Q: The target is Excinuclease ABC subunit A from Gammaproteobacteria: MKLTQLFASLMVAGALTACAQNGADMKKAMEMKSSEPTFETAAYFCDVKGKKNQVVSATYTFVNGKADSATVTINRQVVGHEMKLDSTYQDGVRFVEGNKVWSLDNGFAASTVGTTAAVMFTDNNKILAKNCTNAK

The starting design is an 89-residue minibinder: SAADETPEERAAYLREIRLLLKDIRELIRQTNKSPKARASKVYQSAVAEVEALREKVAREGASQESMLKFLKIHAELSTLLYRAKKAEQ

The two are predicted to dock like this:
Amino acid sequence: MKLTQLFASLMVAGALTACAQNGADMKKAMEMKSSEPTFETAAYFCDVKGKKNQVVSATYTFVNGKADSATVTINRQVVGHEMKLDSTYQDGVRFVEGNKVWSLDNGFAASTVGTTAAVMFTDNNKILAKNCTNAK
Amino acid sequence: SAADETPEERAAYLREIRLLLKDIRELIRQTNKSPKARASKVYQSAVAEVEALREKVAREGASQESMLKFLKIHAELSTLLYRAKKAEQ
């Protein structure tokens, strides 16, 4: 039959080896993208600077179903950027960024973001937000 | 609902929504500069939801509920953009 079919098969096999190596790298990159963190946001009404019912929000990131960080705003101002979960804390759940602490009640998880009570936001032991109630 | 809120409260929520929208539009503009961030589900959902919420407020007026929805969009876009900028450093 035709020699061109045999020759084309060898050329394709060589190219496939090189392409397969590059293709495998692309597949690994695409698969790693699927582990992106998820966001869950809760809103609260808290006492801030002697005023009641001030708006606080916390955006939590979850990686593999476990809480990783919290970004906290008070009246549209970000006061904590991706505060990290403190895995050593035993009296509830807290997120920490330097001297800043966002404290939550026990039972905080991805399924309870909207219902887990917030305790307070402190900066260097000064209370910036307290007496929080969960907003809808 | 808007029925449970005073005209003064509705006006205050509308002012807050306008401030949030201004910030959200800037956050969207900055996030578009990051290919990874603009491809995220968080970004795409936020852009789509902002338009739907703007139309709802125009039809039905501002409320605490609508203000809180804009607040959540603002907070999530702020987090996404911070992460994108940190990852590029």
């Amino acid at each position: 039959m035709k020699l061109t079919q045999l020759f084309a098969s060898l050329m394709v096999a060589g190219a496939l080896t090189a392409c397969a190596q590059n293709g495998a790298d692309m597949k690994k990159a695409m698969e790693m993208k699927s582990s992106e963190p998820t966001f869950e946001t809760a809103a609260y009404f808290c006492d801030v600077k002697g005023k009641k019912n001030q708006v606080v929000s916390a955006t939590y990131t979850f990686v593999n179903g476990k809480a990783d960080s919290a970004t906290v705003t008070i009246n549209r101002q970000v006061v904590g950027h991706e505060m990290k979960l403190d895995s050593t804390y035993q009296d509830g759940v807290r997120f920490v960024e330097g001297n800043k602490v966002w404290s939550l009640d026990n039972g905080f998880a991805a399924s309870t973001v909207g219902t887990t009570a917030a305790v307070m936001f402190t900066d260097n032991n000064k209370i910036l937000a307290k007496n929080c109630t969960n907003a809808k | 609902s808007a029925a449970d809120e005073t005209p003064e409260e509705r006006a205050a929520y509308l002012r807050e929504i306008r401030l949030l929208l201004k910030d959200i539009r800037e956050l969207i503009r900055q996030t578009n500069k990051s290919p990874k961030a603009r491809a995220s589900k968080v970004y795409q959902s936020a852009v789509a939801e902002v338009e739907a919420l703007r139309e709802k407020v125009a039809r039905e007026g501002a409320s605490q509920e609508s203000m809180l929805k804009f607040l959540k969009i603002h907070a999530e876009l702020s987090t996404l953009l911070y992460r994108a900028k940190k990852a590029e450093q």

How does it sit on the target?

A: The binder's helix 4 lies across the target's strands, contacting Phe39, Thr41, Phe45, Val55, Ser57 and Thr59. Helix 3 also touches target Phe39, while helix 1 meets Arg76 in a target loop. All structures and binding outcomes here are computed, with no experiment behind them.

Q: The binder's Glu16, in helix 1, forms a salt bridge with target Arg76. What does Glu16Arg do?

A: Predicted binding is reduced. The binder adopts a different pose, with Arg16 against target Phe45 and hydrogen-bonded to Asn53. Placing a positive charge beside target Arg76 probably disfavors the original arrangement.

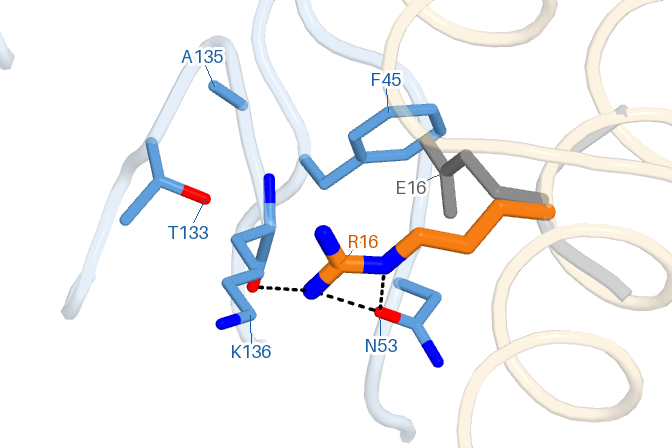
Glu16Arg, with the old binder laid onto the new pose: old side chain gray, new one orange, and target Phe45, Asn53, Thr133, Ala135 and Lys136 blue. Only one of the repeated predictions is pictured each time, with dashes for its possible hydrogen bonds; only those that persist from model to model count as bonds in the text.

Q: In helix 4, Glu76 touches target Phe39 and hydrogen-bonds to Thr41. How does Glu76Asp fare?

A: It brings a large predicted loss. Asp76 has no steady partner, the pose shifts, and binder Gln64 and Leu80 lose their contacts with target phenylalanines. Aspartate keeps the charge but, one carbon shorter, seems unable to reach.

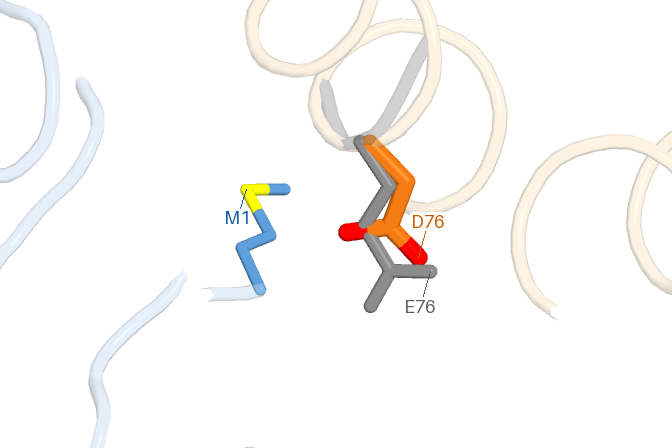
Glu76Asp with target Met1, the old binder laid onto the new pose.

Q: Leu19, in helix 1, rests against target Arg76. What about Leu19Phe?

A: This design scores far below the start. The ring still meets target Arg76, but the binder moves, and its Leu71 and Leu80 lose contact with target Val55 and Phe39, respectively. The extra bulk may displace the whole bundle.

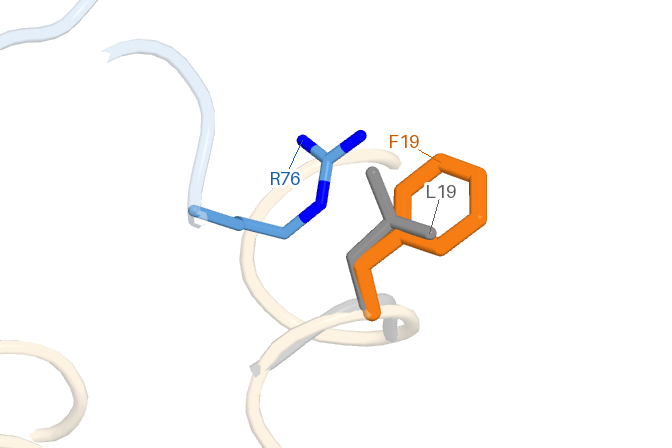
Leu19Phe beside target Arg76, with the old binder superposed on the new pose.

Q: Ala75, in helix 4, only grazes target Thr41, Ser57 and Thr59. What happens with Ala75Leu?

A: The modelled interface deteriorates sharply, and no reliable pose emerges. There are no contacts to interpret, but a bulky nonpolar group plausibly fits poorly among those hydroxyls.

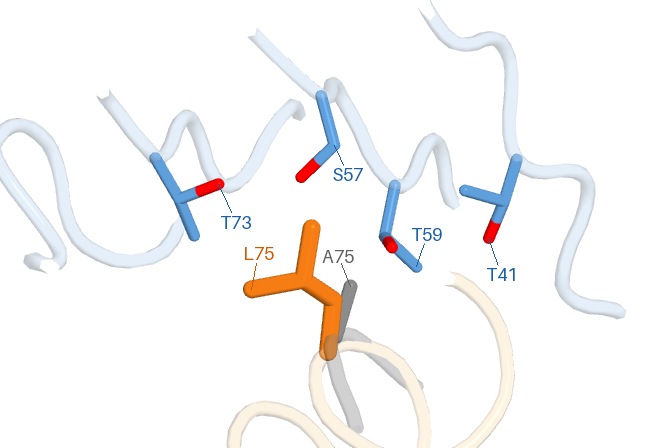
Ala75Leu laid onto the earlier design's pose, with target Thr41, Ser57, Thr59 and Thr73.

Q: Further along helix 4, Leu80 leans on target Phe39. What does Leu80Lys do?

A: The design is predicted to bind much more weakly. Lys80 still touches the ring, but the pose shifts and binder Glu76 loses contact with it. A charged, flexible chain is probably a poorer cover for this aromatic surface.

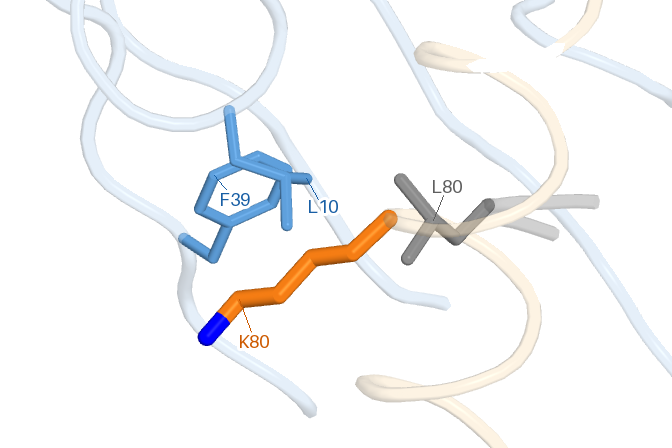
Leu80Lys with target Leu10 and Phe39.

Q: Back at binder Glu76, which contacts target Phe39 and Thr41, what about reversing the charge with Glu76Lys?

A: Predicted binding is greatly reduced. Lys76 only brushes target Thr41 and Thr59, although binder Lys72 gains a contact with target Ala43. Losing both the ring packing and the hydrogen bond likely outweighs that addition.

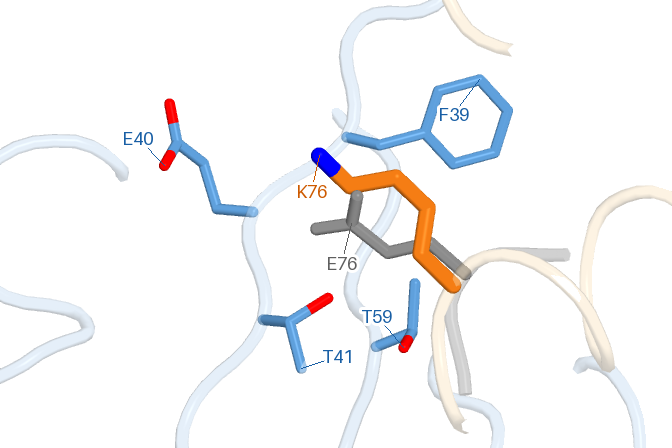
Glu76Lys with target Phe39, Glu40, Thr41 and Thr59.

Q: Val42 is helix 3's contact with target Phe39. How does Val42Lys compare?

A: It scores far below the start, and the binder cannot be placed with confidence. A long, charged side chain may disrupt the nonpolar cluster around that ring.

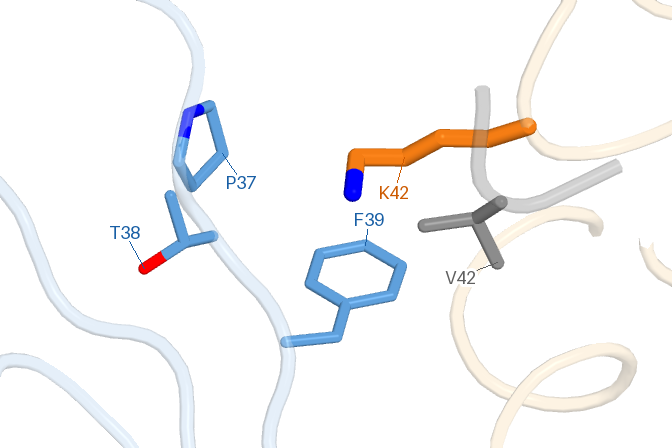
Val42Lys with target Pro37, Thr38 and Phe39.

Q: Leu19Ile swaps the binder's leucine against target Arg76 for its isomer. What follows?

A: There is a predicted loss. Ile19 keeps the contact, but the pose shifts and binder Leu71 leaves target Val55. Together with the phenylalanine design, this suggests that leucine's shape matters beyond its hydrophobicity.

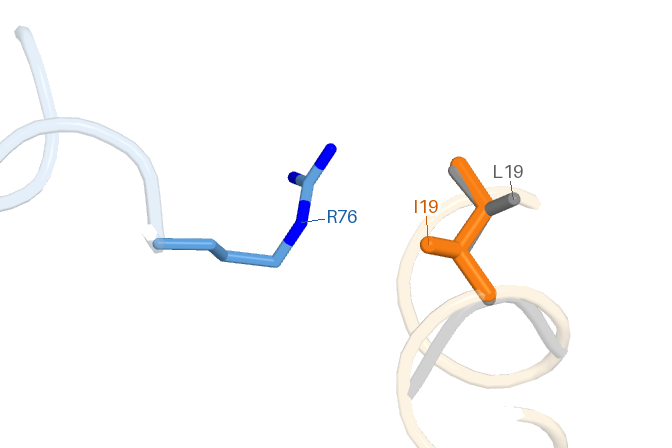
Leu19Ile beside target Arg76, the old binder overlaid on the new pose.

Q: Leu71, in helix 4, sits on target Val55 and Ser57. What does Leu71Met do?

A: The modelled interface deteriorates greatly. Met71 touches the same pair, but the binder shifts, separating its Val42 from target Phe39 and its Glu76 from target Thr41. The longer side chain may keep the helix from seating properly.

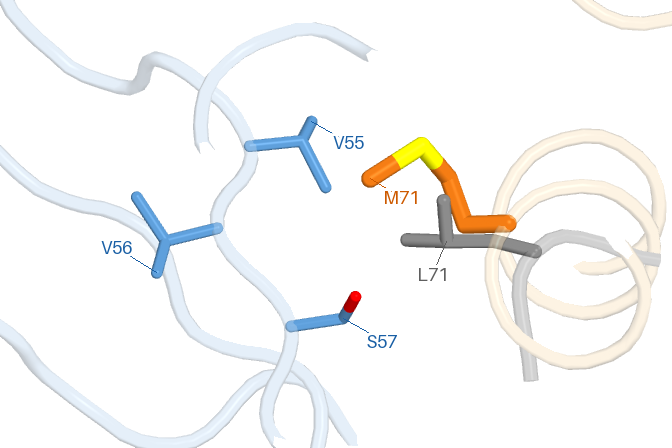
Leu71Met with target Val55, Val56 and Ser57.

Q: What does Leu80Ala do to the binder's leucine on target Phe39?

A: It gives a large predicted loss, so the start remains the best design so far. The pose shifts, Ala80 meets target Phe7, and binder Glu76 and Thr79 leave target Phe39. Alanine is probably too small to hold that cluster together.

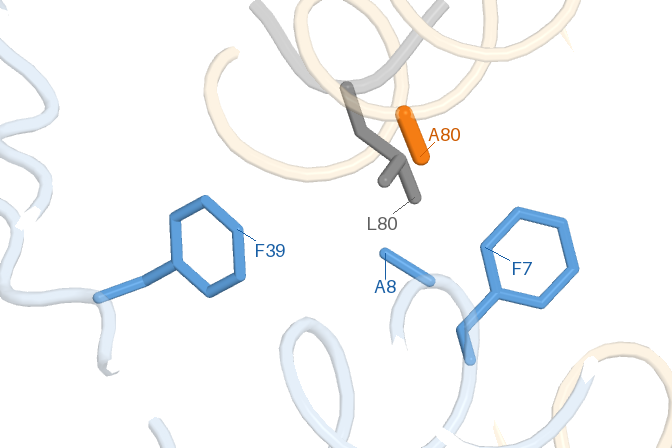
Leu80Ala with target Phe7, Ala8 and Phe39.

Q: And Glu76Leu, which replaces the binder's glutamate on target Phe39 and Thr41 with a nonpolar residue?

A: Predicted binding is improved, making this the best design so far. Leu76 packs against target Phe39 and gives up the Thr41 hydrogen bond, while the binder backbone at 75 and 76 bonds to target Thr59. Binder Lys72 also gains contacts with target Ala42 and Ala43. An uncharged residue of adequate size may help the helix settle onto the strands.

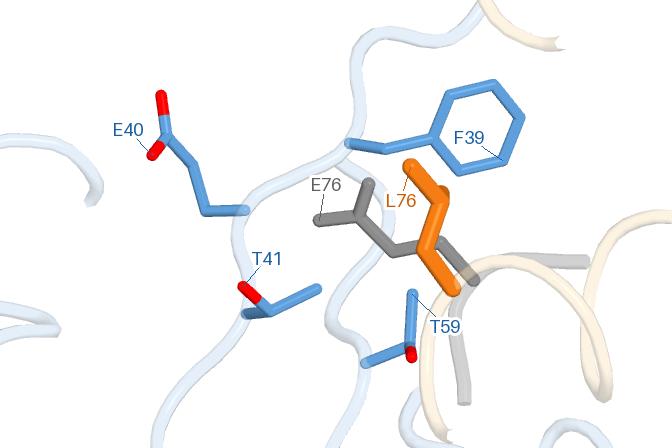
Glu76Leu with target Phe39, Glu40, Thr41 and Thr59.

Q: With Glu76Leu carried forward, what does Glu16Tyr do to the binder's salt bridge with target Arg76?

A: Predicted binding is about unchanged, so Glu16 stays. Tyr16 lies against target Arg76, and binder Thr79 loses a hydrogen bond to target Thr59. Aromatic packing can apparently substitute for the charge pair.

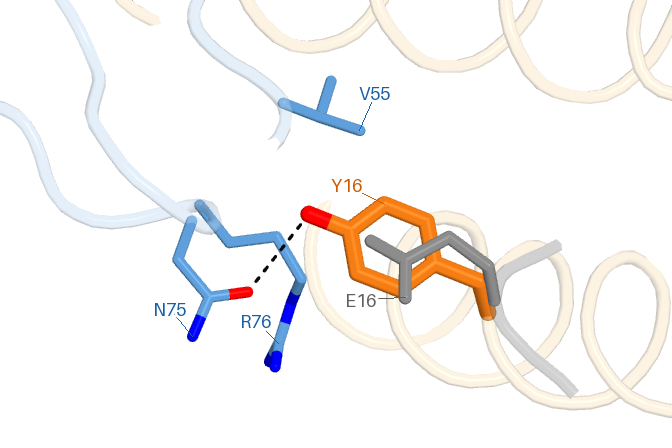
Glu16Tyr with the target's Val55, Asn75 and Arg76.

Q: What about Leu71Val, at the binder's contact with target Val55 and Ser57?

A: It is predicted to bind more tightly, and the swap is kept. Val71 rests against target Val55 alone, and binder Thr79 loses its hydrogen bond to target Thr59. These contacts do not explain the gain, though the longer leucine and still longer methionine may crowd the site.

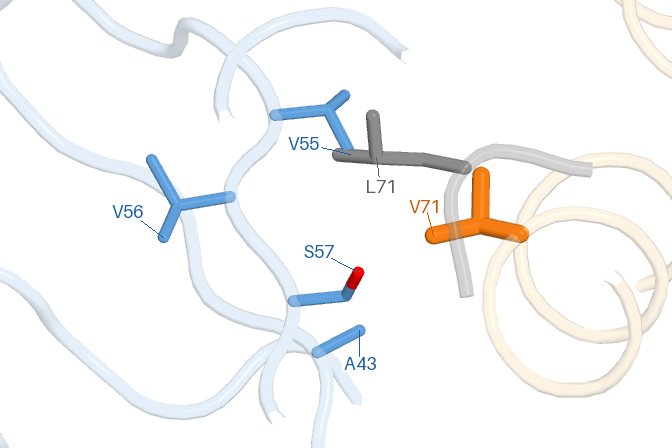
Leu71Val with target Ala43, Val55, Val56 and Ser57.

Q: Binder Leu76 touches target Phe39 and bonds through its backbone to Thr59. How does Leu76Ala fare?

A: It scores far below the best design so far. Ala76 only skims target Phe39, Thr41 and Thr59, suggesting that this position needs reach as well as neutrality.

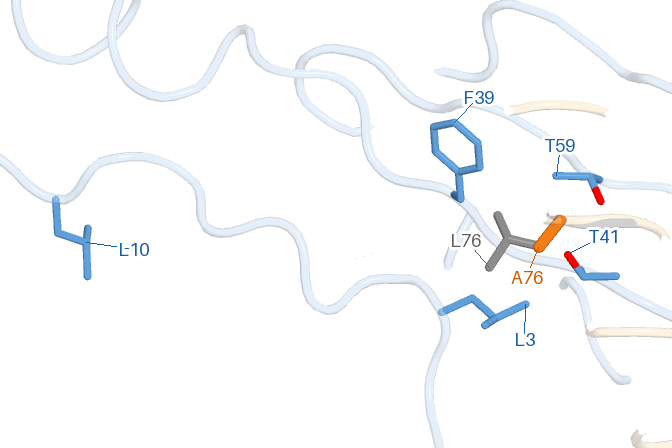
Leu76Ala with target Leu3, Leu10, Phe39, Thr41 and Thr59.

Q: Binder Ala75 has a backbone hydrogen bond to target Thr59. What does Ala75Asn do?

A: The modelled interface improves, and the swap joins Leu71Val/Glu76Leu. Binder Asn75 hydrogen-bonds to the target backbone at Ser57, Thr59 and Thr71 and to the side chains of Ser57, Thr59 and Thr73, while packing against Ser57 and Ala58. Its amide likely satisfies polar groups that alanine and leucine cannot.

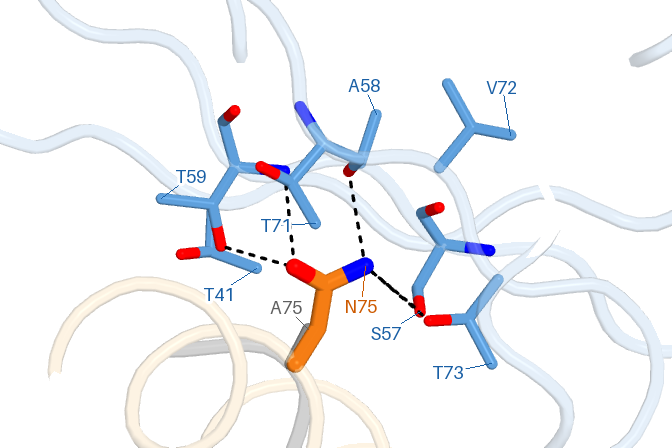
Ala75Asn with target Ser57, Ala58, Thr59, Thr71 and Thr73.

Q: Binder Leu76 contacts target Phe39 and Thr59. What happens with Leu76Gln?

A: Predicted binding is essentially unchanged, and leucine stays. Gln76 instead packs against target Thr41 and hydrogen-bonds to it, apparently an even trade.

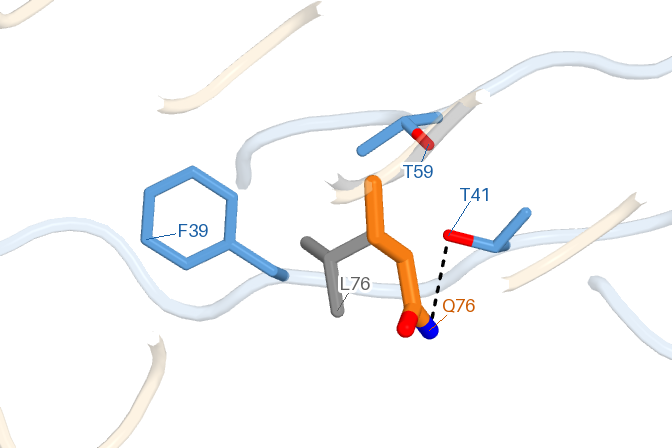
Leu76Gln with target Phe39, Thr41 and Thr59.

Q: Gln64, early in helix 4, rests on target Phe45. What about Gln64Val?

A: It scores about level with the best design so far and is not kept. Val64 hardly reaches the ring, so that contact probably contributes little.

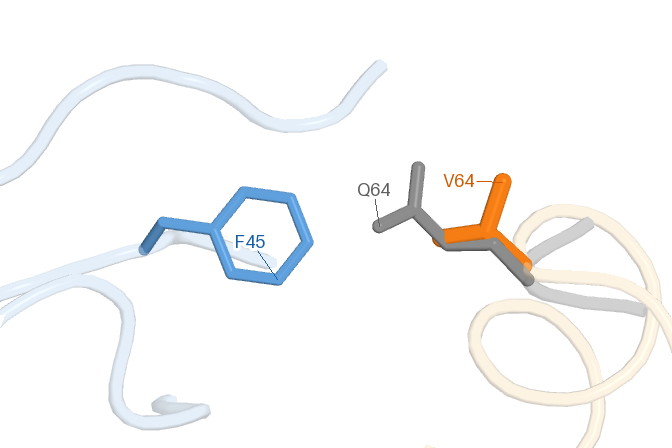
Gln64Val beside target Phe45.

Q: Which design is best overall?

A: Leu71Val/Ala75Asn/Glu76Leu, which scores far above the start and has a confidently predicted interface: SAADETPEERAAYLREIRLLLKDIRELIRQTNKSPKARASKVYQSAVAEVEALREKVAREGASQESMLKFVKIHNLLSTLLYRAKKAEQ

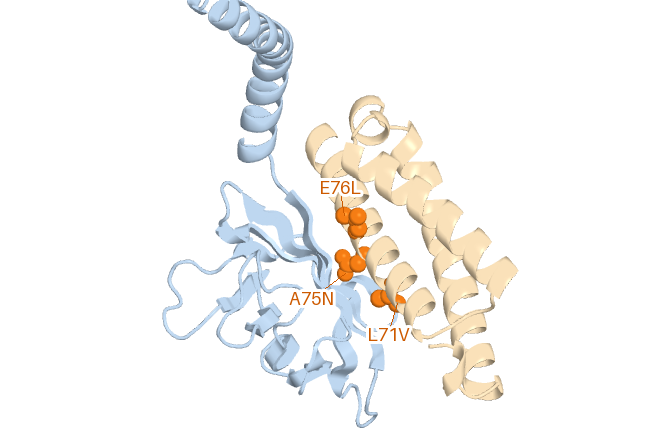
The final complex, with the target pale blue, the binder pale orange and the side chains that differ from the start as orange spheres.

Q: What does this target want from a binder?

A: The predictions favor helix 4 seated along the strands, with a compact valine at 71 against target Val55 and asparagine at 75 bonding around target Ser57 and Thr59. Binder position 76 suits an uncharged side chain with reach, such as leucine or glutamine, while Val42 and Leu80 give target Phe39 nonpolar cover. Facing target Arg76, the predictions favor leucine at 19 and glutamate or tyrosine at 16.

On the binder, they disfavor arginine at 16, lysine at 42, 76 or 80, short side chains at 76 or 80, phenylalanine or isoleucine at 19, methionine at 71 and leucine at 75.